User: What is the target, and where does the binder sit?

Expert: It is a bacterial TIR domain-containing protein, possibly just one domain of it. The site combines helices and loops, with both hydrophobic and charged side chains.

User: Here are the sequences.

Target: MLIFLSWSGHKSKAVAEALKTWLTQVIQAVEPWISSDIDKGSRWNQEVSAKLEESKFGIICLTRNNLDSKWILFEAGALSKTKNTKVCTLLLDITPSEVEQPLSEFQHTTIGKKDMLKLMHTINKSIISAGKRGLPDKVLDSTFETFWPPASFRENTR

Starting minibinder, 89 residues: MRRRTERRLRDELDKFLDELVKEGKISEEEREDLKDMFEFLFGLYLANPDNPEIRKDFMEIMKDILKKFISEKRADAFINRILAIMEKQ

Predicted starting complex, target first:
């Protein structure tokens, strides 16, 4: 299942890139996608537009510095208009109460263990709803525990 | 080496968060949330050994989180202690 990782600014980009690897370790059925800096700099970016249309799930990486980002608002708007697409925020250095309209209407996730597990279950439900093979709840919980926290013990994959 | 580093990071984090609870700067619930958030960010930092700009970004996120509860100067002091542990390899 294609997951659009939305970012703006260097801190949110760093987390989005790391999250791409970690998400696939927890739920192998996900296909995270991140635009490059070049993609974001182009007015007629066909690849970004195609990925926004194809994605069934969006994660918006929010920091205090990017809450007003026109790119964040554009991508969130495009994802939310796509039929049967779930959009969630990932809050890095802000609380849910600090998120203003229009983003305040999405499911908010802090980078704490409880919220991240809730996000994994939300993603897994979207996989199943899209007619794809998700994980049983107990398997997802066990896999999440194995990979929490990220990869410091496990990064020698190659 | 990494397992020893992670144990030292957890011990330093636990000590610091316990101090903040004792001082009334954070609640016990906030302590548990911050512990989880920081362990996540430590993991991301350690997983990126050849990308110093990304590593700097993770440390800045940690500092930004702490500034909600304590002064920037005190947040910097903790971050510098954490950096000393992670760079001694």
């Amino acid at each position: 299942m294609l997951i659009f990782l939305s970012w703006s600014g260097h801190k949110s980009k760093a987390v989005a890139e790391a999250l791409k690897t970690w998400l696939t370790q927890v739920i192998q059925a996900v296909e995270p996608w991140i635009s490059s800096d070049i993609d974001k700099g182009s007015r007629w970016n066909q690849e970004v537009s195609a990925k926004l249309e194809e994605s069934k799930f969006g994660i918006i990486c929010l920091t205090r510095n990017n809450l007003d980002s026109k790119w964040i608002l554009f991508e969130a708007g495009a994802l939310s208009k796509t039929k049967n697409t779930k959009v969630c925020t990932l809050l890095l250095d802000i609380t849910p109460s600090e998120v203003e309209q229009p983003l305040s209407e999405f499911q908010h996730t802090t980078i704490g263990k409880k919220d991240m597990l809730k996000l994994m279950h939300t993603i897994n439900k979207s996989i199943i709803s899209a007619g794809k093979r998700g994980l049983p709840d107990k398997v997802l919980d066990s896999t999440f525990e194995t990979f929490w926290p990220p990869a410091s013990f496990r990064e020698n994959t190659r | 080496m990494r397992r020893r580093t992670e144990r030292r990071l957890r011990d330093e984090l636990d000590k610091f968060l316990d101090e903040l609870v004792k001082e009334g700067k954070i609640s016990e619930e906030e302590r548990e949330d911050l512990k989880d958030m920081f362990e996540f960010l430590f993991g991301l930092y350690l997983a990126n050994p050849d990308n110093p700009e990304i590593r700097k970004d993770f440390m800045e996120i940690m500092k930004d989180i702490l500034k909600k509860f304590i002064s920037e100067k005190r947040a910097d002091a903790f971050i510098n202690r954490i950096l000393a542990i992670m760079e001694k390899q």

How should I read the results?

Expert: All structures and effects on binding are computed estimates, not measurements. Each mutant alters the binder and is compared with the best design so far, called the reference.

User: What does Asp64Gln do?

Expert: Asp64, in binder helix 3, forms a salt bridge with target Lys11 and lies against the like-charged Asp93. The mutant ranks far worse, with no reliable binding mode. The salt bridge probably matters more than relief from repulsion.

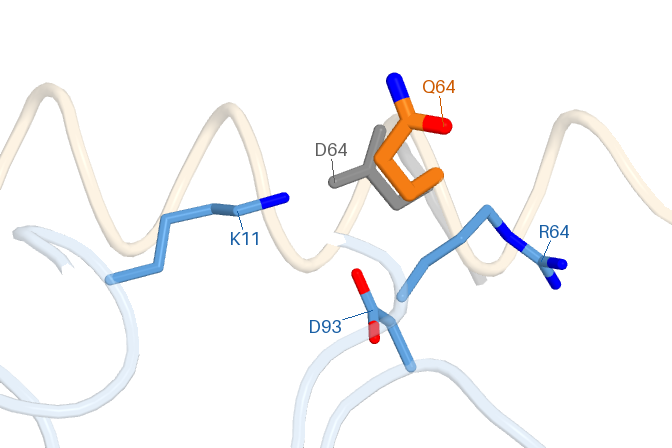
Asp64Gln near target Lys11, Arg64 and Asp93, with the old side chain gray, the new orange and the target blue. Here and below, any dashes link polar atoms that lie close in one sampled model; the text counts only contacts that most of the models share.

User: And Asp36Glu?

Expert: Asp36, in helix 2, rests on target Gly112 and Lys113. The modelled interaction gets stronger, making this the reference. Glu36 hydrogen-bonds to the Lys113 backbone, probably thanks to its longer reach.

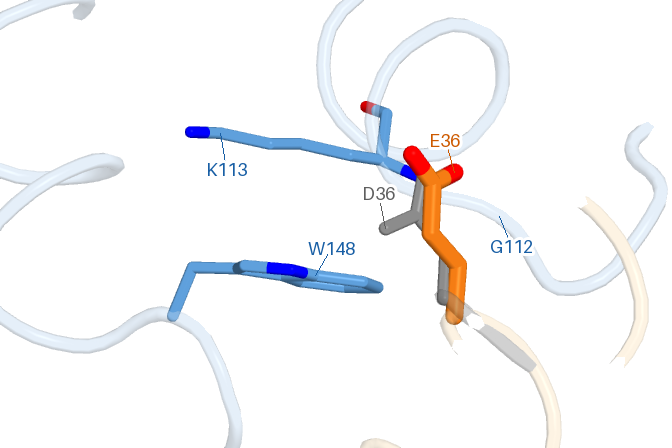
Asp36Glu beside target Gly112, Lys113 and Trp148.

User: What about Phe40Gly?

Expert: Phe40, in helix 2, nestles among target Trp22, Ile111, Met116, Trp148 and Pro150. The mutation is predicted to destabilize the complex greatly, leaving its arrangement uncertain. Glycine presumably empties this hydrophobic pocket and may loosen the helix.

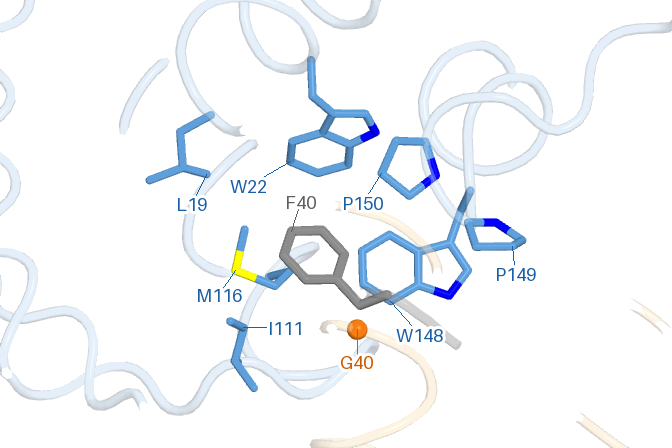
Phe40Gly among target Trp22, Ile111, Met116, Trp148 and Pro150.

User: How does Leu41Val/Asp57Asn/Glu60Tyr fare?

Expert: Leu41 touches target Ile111, Asp57 meets His10 and Ala14, and Glu60 meets Lys11. This mutant is far inferior by the score and has no dependable placement. Shortening Leu41 or removing two acids near Lys11 could be responsible.

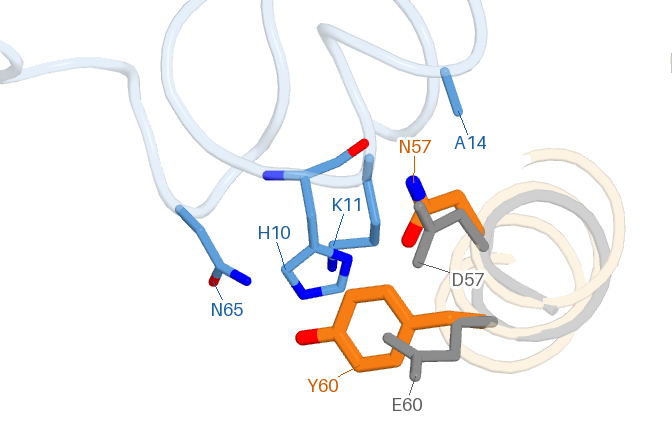
Asp57Asn/Glu60Tyr overlaid on the reference pose, near target His10, Lys11 and Ala14.

User: What happens with Phe40Tyr?

Expert: This adds a hydroxyl to the ring in that same hydrophobic pocket. It ranks far worse, with no convincing complex. The pocket probably lacks room or a partner for the polar group.

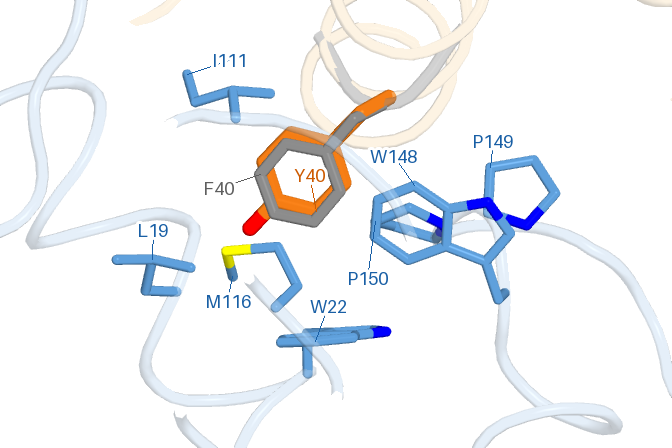
Phe40Tyr overlaid on the reference pose, among target Trp22, Ile111 and Trp148.

User: And Lys56Gln?

Expert: Lys56, in helix 3, has no lasting contact with the target. The mutation is predicted to stabilize the complex and is carried forward. Gln56 makes no lasting contact either, and although binder Asp64 regains its packing against target Asp93, the contacts offer no clear explanation.

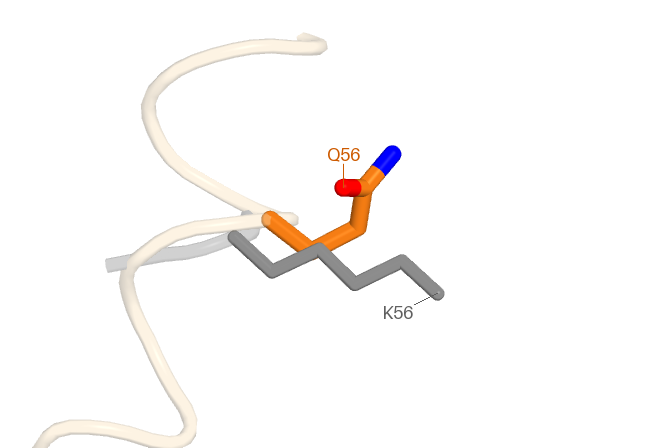
Lys56Gln, with no target residue close enough to draw.

User: What about Arg3Pro/Asn48Phe?

Expert: Arg3, in helix 1, makes no persistent contact, while loop residue Asn48 touches target Ala18. The modelled interaction gets weaker. Pro3 meets target Glu155 and Phe48 covers Glu17 and Ala18, but binder Leu44 loses target Leu19 and binder Phe58 loses Ala18. Proline may disturb its helix, though its effect is not isolated.

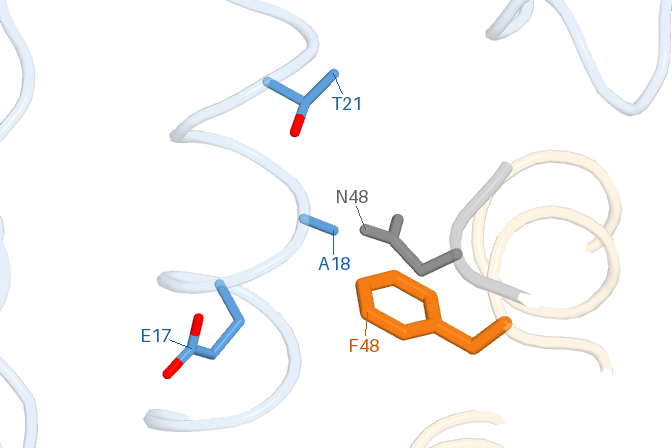
Asn48Phe beside target Glu17, Ala18 and Thr21.

User: How about Met37Gln/Asn48Phe/Ile61Leu?

Expert: Met37 lies on target Ile111, Asn48 on Ala18, and Ile61 on Lys11 and Leu92. The mutant ranks about level, so the reference stays. Gln37 and Phe48 keep those partners, while Leu61 trades Lys11 for Asp93. The packing seems rearranged without net benefit.

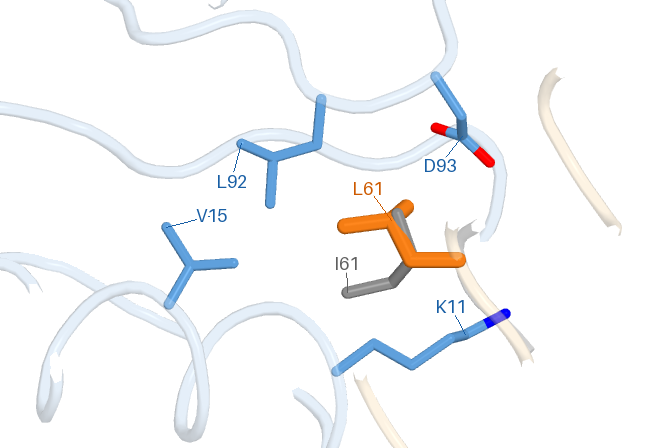
Ile61Leu near target Lys11, Val15, Leu92 and Asp93.

User: And Arg2Lys/Met37Gln/Arg74Glu?

Expert: Of these, only Met37 consistently touches the target, at Ile111. The modelled interaction is essentially unchanged, and the reference stands. Gln37 keeps that contact, while Lys2 and Glu74 stay off the interface, which may explain their tolerance.

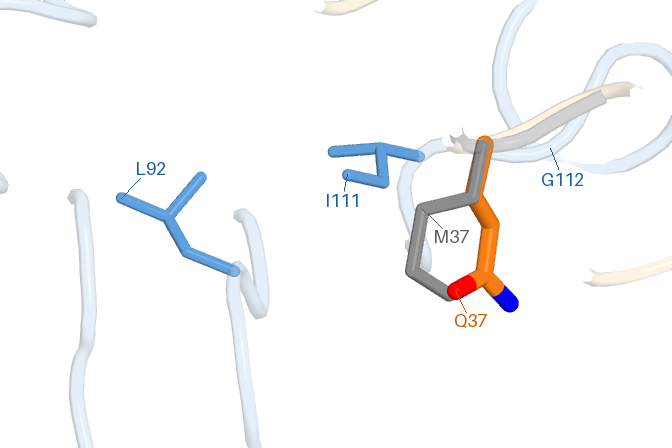
Met37Gln near target Leu92, Ile111 and Gly112.

User: What does Met37Gln do alone?

Expert: It replaces the hydrophobic side chain on target Ile111 with a polar one. The mutant is comparable by the score and is not kept. Gln37 still reaches Ile111, suggesting that its carbon stem suffices.

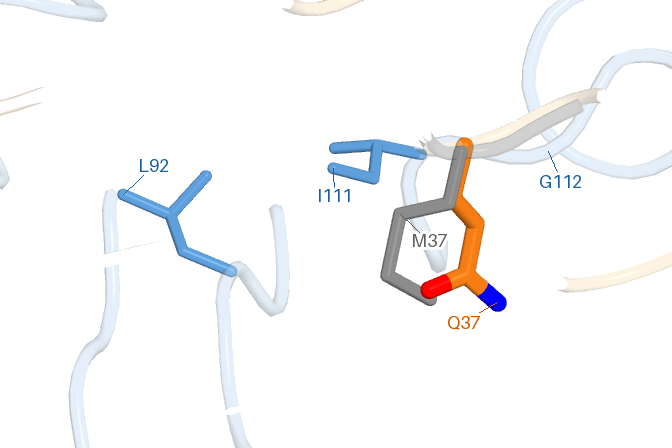
Met37Gln alone, beside target Leu92, Ile111 and Gly112.

User: What about Gly43Asp/Leu44Phe/Phe58Leu?

Expert: Gly43 grazes target Pro150, Leu44 contacts Ala18, Leu19 and Pro150, and Phe58 covers Ala14, Val15 and Ala18. Together the mutations are predicted to destabilize the complex severely, and no clear pose emerges. Added charge, crowding at 44 or the lost ring at 58 could each disrupt this hydrophobic patch.

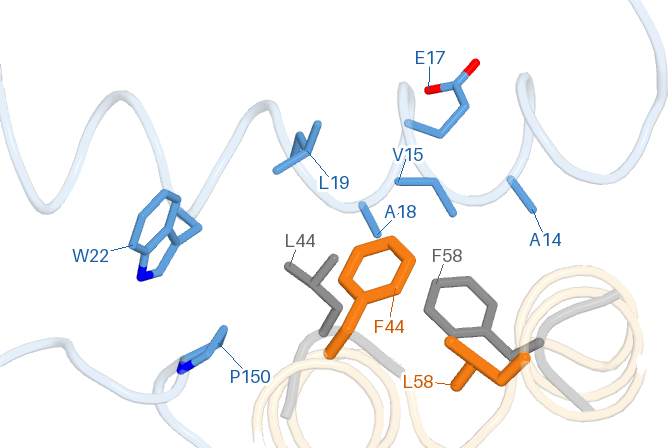
Leu44Phe/Phe58Leu overlaid on the reference pose, near target Ala14, Val15, Ala18 and Pro150.

User: And Ala47Met/Asn48Phe/Asp50Lys?

Expert: Ala47, in helix 2, just brushes target Ala151, Asn48 touches Ala18, and loop residue Asp50 has no regular partner. This mutant is superior by the score and becomes the reference. Met47 reaches target Ala18, Thr21 and Pro150, Phe48 covers Glu17 and Ala18, and Lys50 stays clear. Met47 plausibly fills unused space, but the credit belongs to the set.

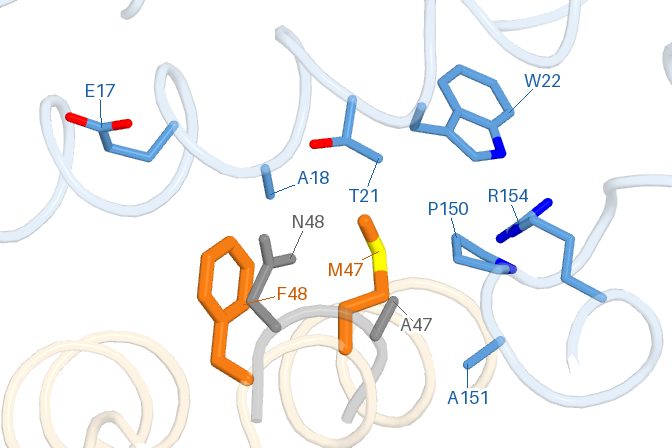
Ala47Met/Asn48Phe near target Glu17, Ala18, Thr21 and Pro150.

User: How does Glu39Val/Met47Ala/Ile54Glu fare?

Expert: Glu39 touches target Pro149, Met47 spans Ala18, Thr21 and Pro150, and Ile54 lies on Ala14 and Glu17. It ranks worse. Val39 adds target Phe153, but Ala47 and Glu54 only skim the surface. Lost packing and an acid near Glu17 are both plausible causes.

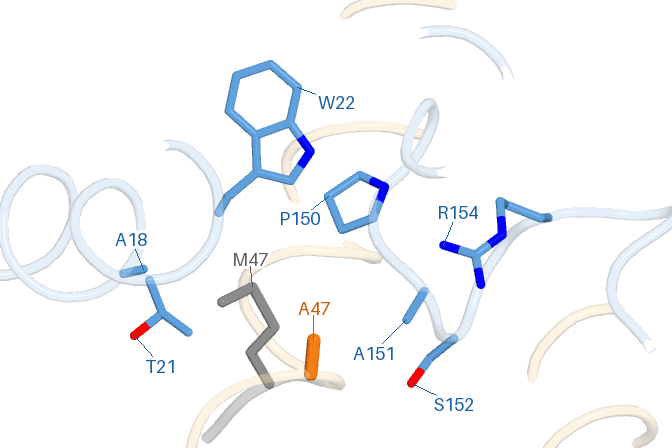
Met47Ala near target Ala18, Thr21, Pro150 and Ser152.

User: What about Leu44Tyr?

Expert: Leu44, in helix 2, now sits against target Ala18 and Pro150. The modelled interaction gets much weaker, with no trustworthy pose. An aromatic ring is probably too bulky here, which would also fit the mutant containing Leu44Phe.

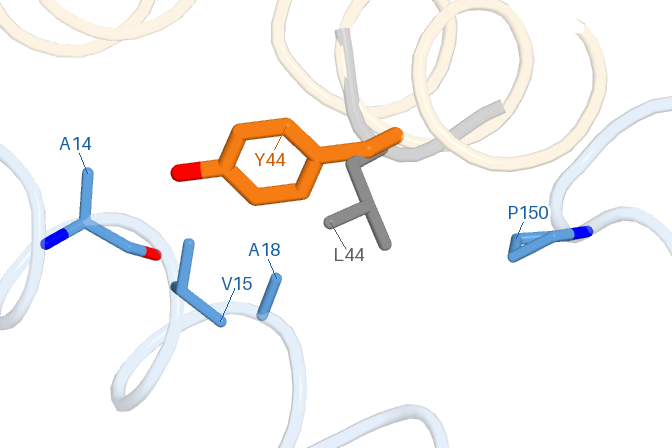
Leu44Tyr overlaid on the reference pose, near target Val15, Ala18 and Pro150.

User: And Met47His?

Expert: Met47 lies across target Ala18, Thr21 and Pro150. The mutant is far inferior by the score, and its placement is uncertain. Since alanine was accommodated here, a poor fit of the rigid, polar ring seems likelier than lost packing alone.

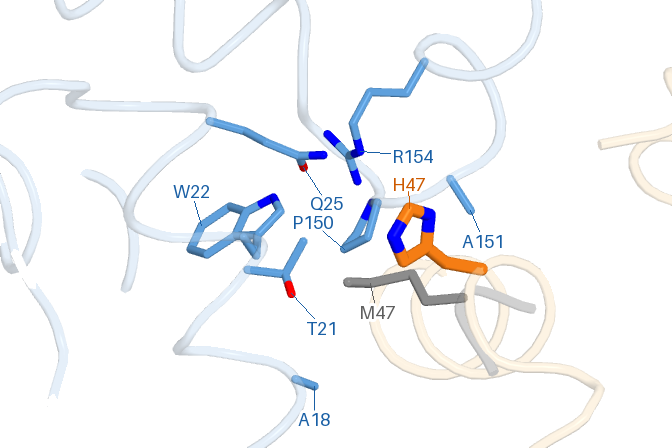
Met47His overlaid on the reference pose, near target Ala18, Thr21 and Pro150.

User: What does Asp57Ala/Phe58Tyr do?

Expert: In helix 3, Asp57 hydrogen-bonds to target His10 and touches Lys11 and Ala14, while Phe58 rests on Ala14 and Val15. The pair ranks better and gives a new reference. Tyr58 keeps that packing and hydrogen-bonds to the Ala14 backbone. Ala57 still touches His10, whose hydrogen bond passes to binder Glu60. The added backbone bond may help, though neither mutation is tested alone.

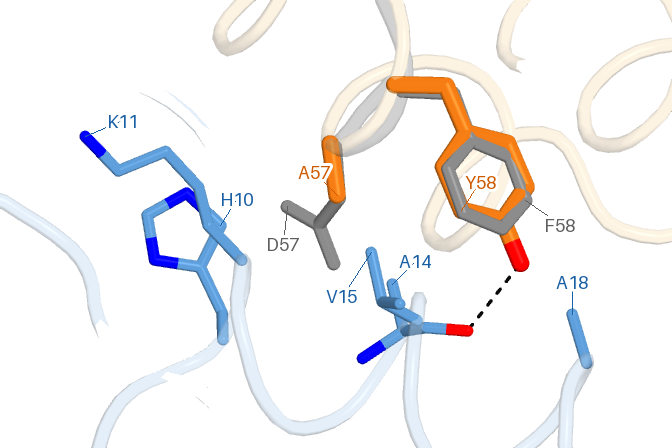
Asp57Ala/Phe58Tyr beside target His10, Lys11, Ala14 and Val15.

User: And Tyr58Leu?

Expert: Tyr58 holds target Ala14 and Val15 through that packing and hydrogen bond. The mutation is predicted to destabilize the complex. Leu58 only grazes Val15, and binder Leu44, Met47 and Phe48 each lose a contact on the same target helix. The ring's reach probably matters alongside its hydroxyl.

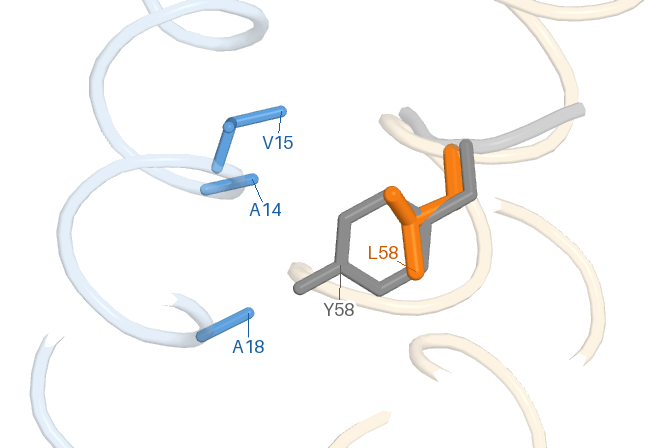
Tyr58Leu near target Ala14, Val15 and Ala18.

User: Which design is best overall?

Expert: The one carrying Asp36Glu/Ala47Met/Asn48Phe/Asp50Lys/Lys56Gln/Asp57Ala/Phe58Tyr. It ranks far better than the start, and its interface is predicted with confidence.

Final sequence: MRRRTERRLRDELDKFLDELVKEGKISEEEREDLKEMFEFLFGLYLMFPKNPEIRQAYMEIMKDILKKFISEKRADAFINRILAIMEKQ

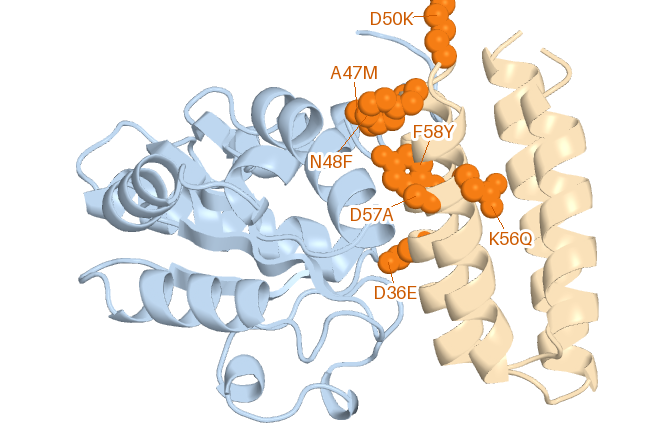
The final complex, with the target pale blue, the binder pale orange and the mutated side chains as orange spheres.

User: So what does this target want from a binder?

Expert: The predictions favor a closely fitted hydrophobic core on binder helices 2 and 3. That means phenylalanine at 40 against target Ile111, Met116, Trp148 and Pro150, leucine at 44 and flexible methionine at 47 against Ala18 and Pro150, and an aromatic at 58 over Ala14 and Val15, with tyrosine able to bond to the backbone.

Around that core, they favor Glu36 reaching the target's Lys113 backbone and Asp64 pairing with Lys11. Binder Glu60 bonds to target His10 in the final model, and position 37 accepts methionine or glutamine.

They disfavor glycine or tyrosine at 40, tyrosine at 44, histidine at 47, leucine at 58 and neutral glutamine at 64.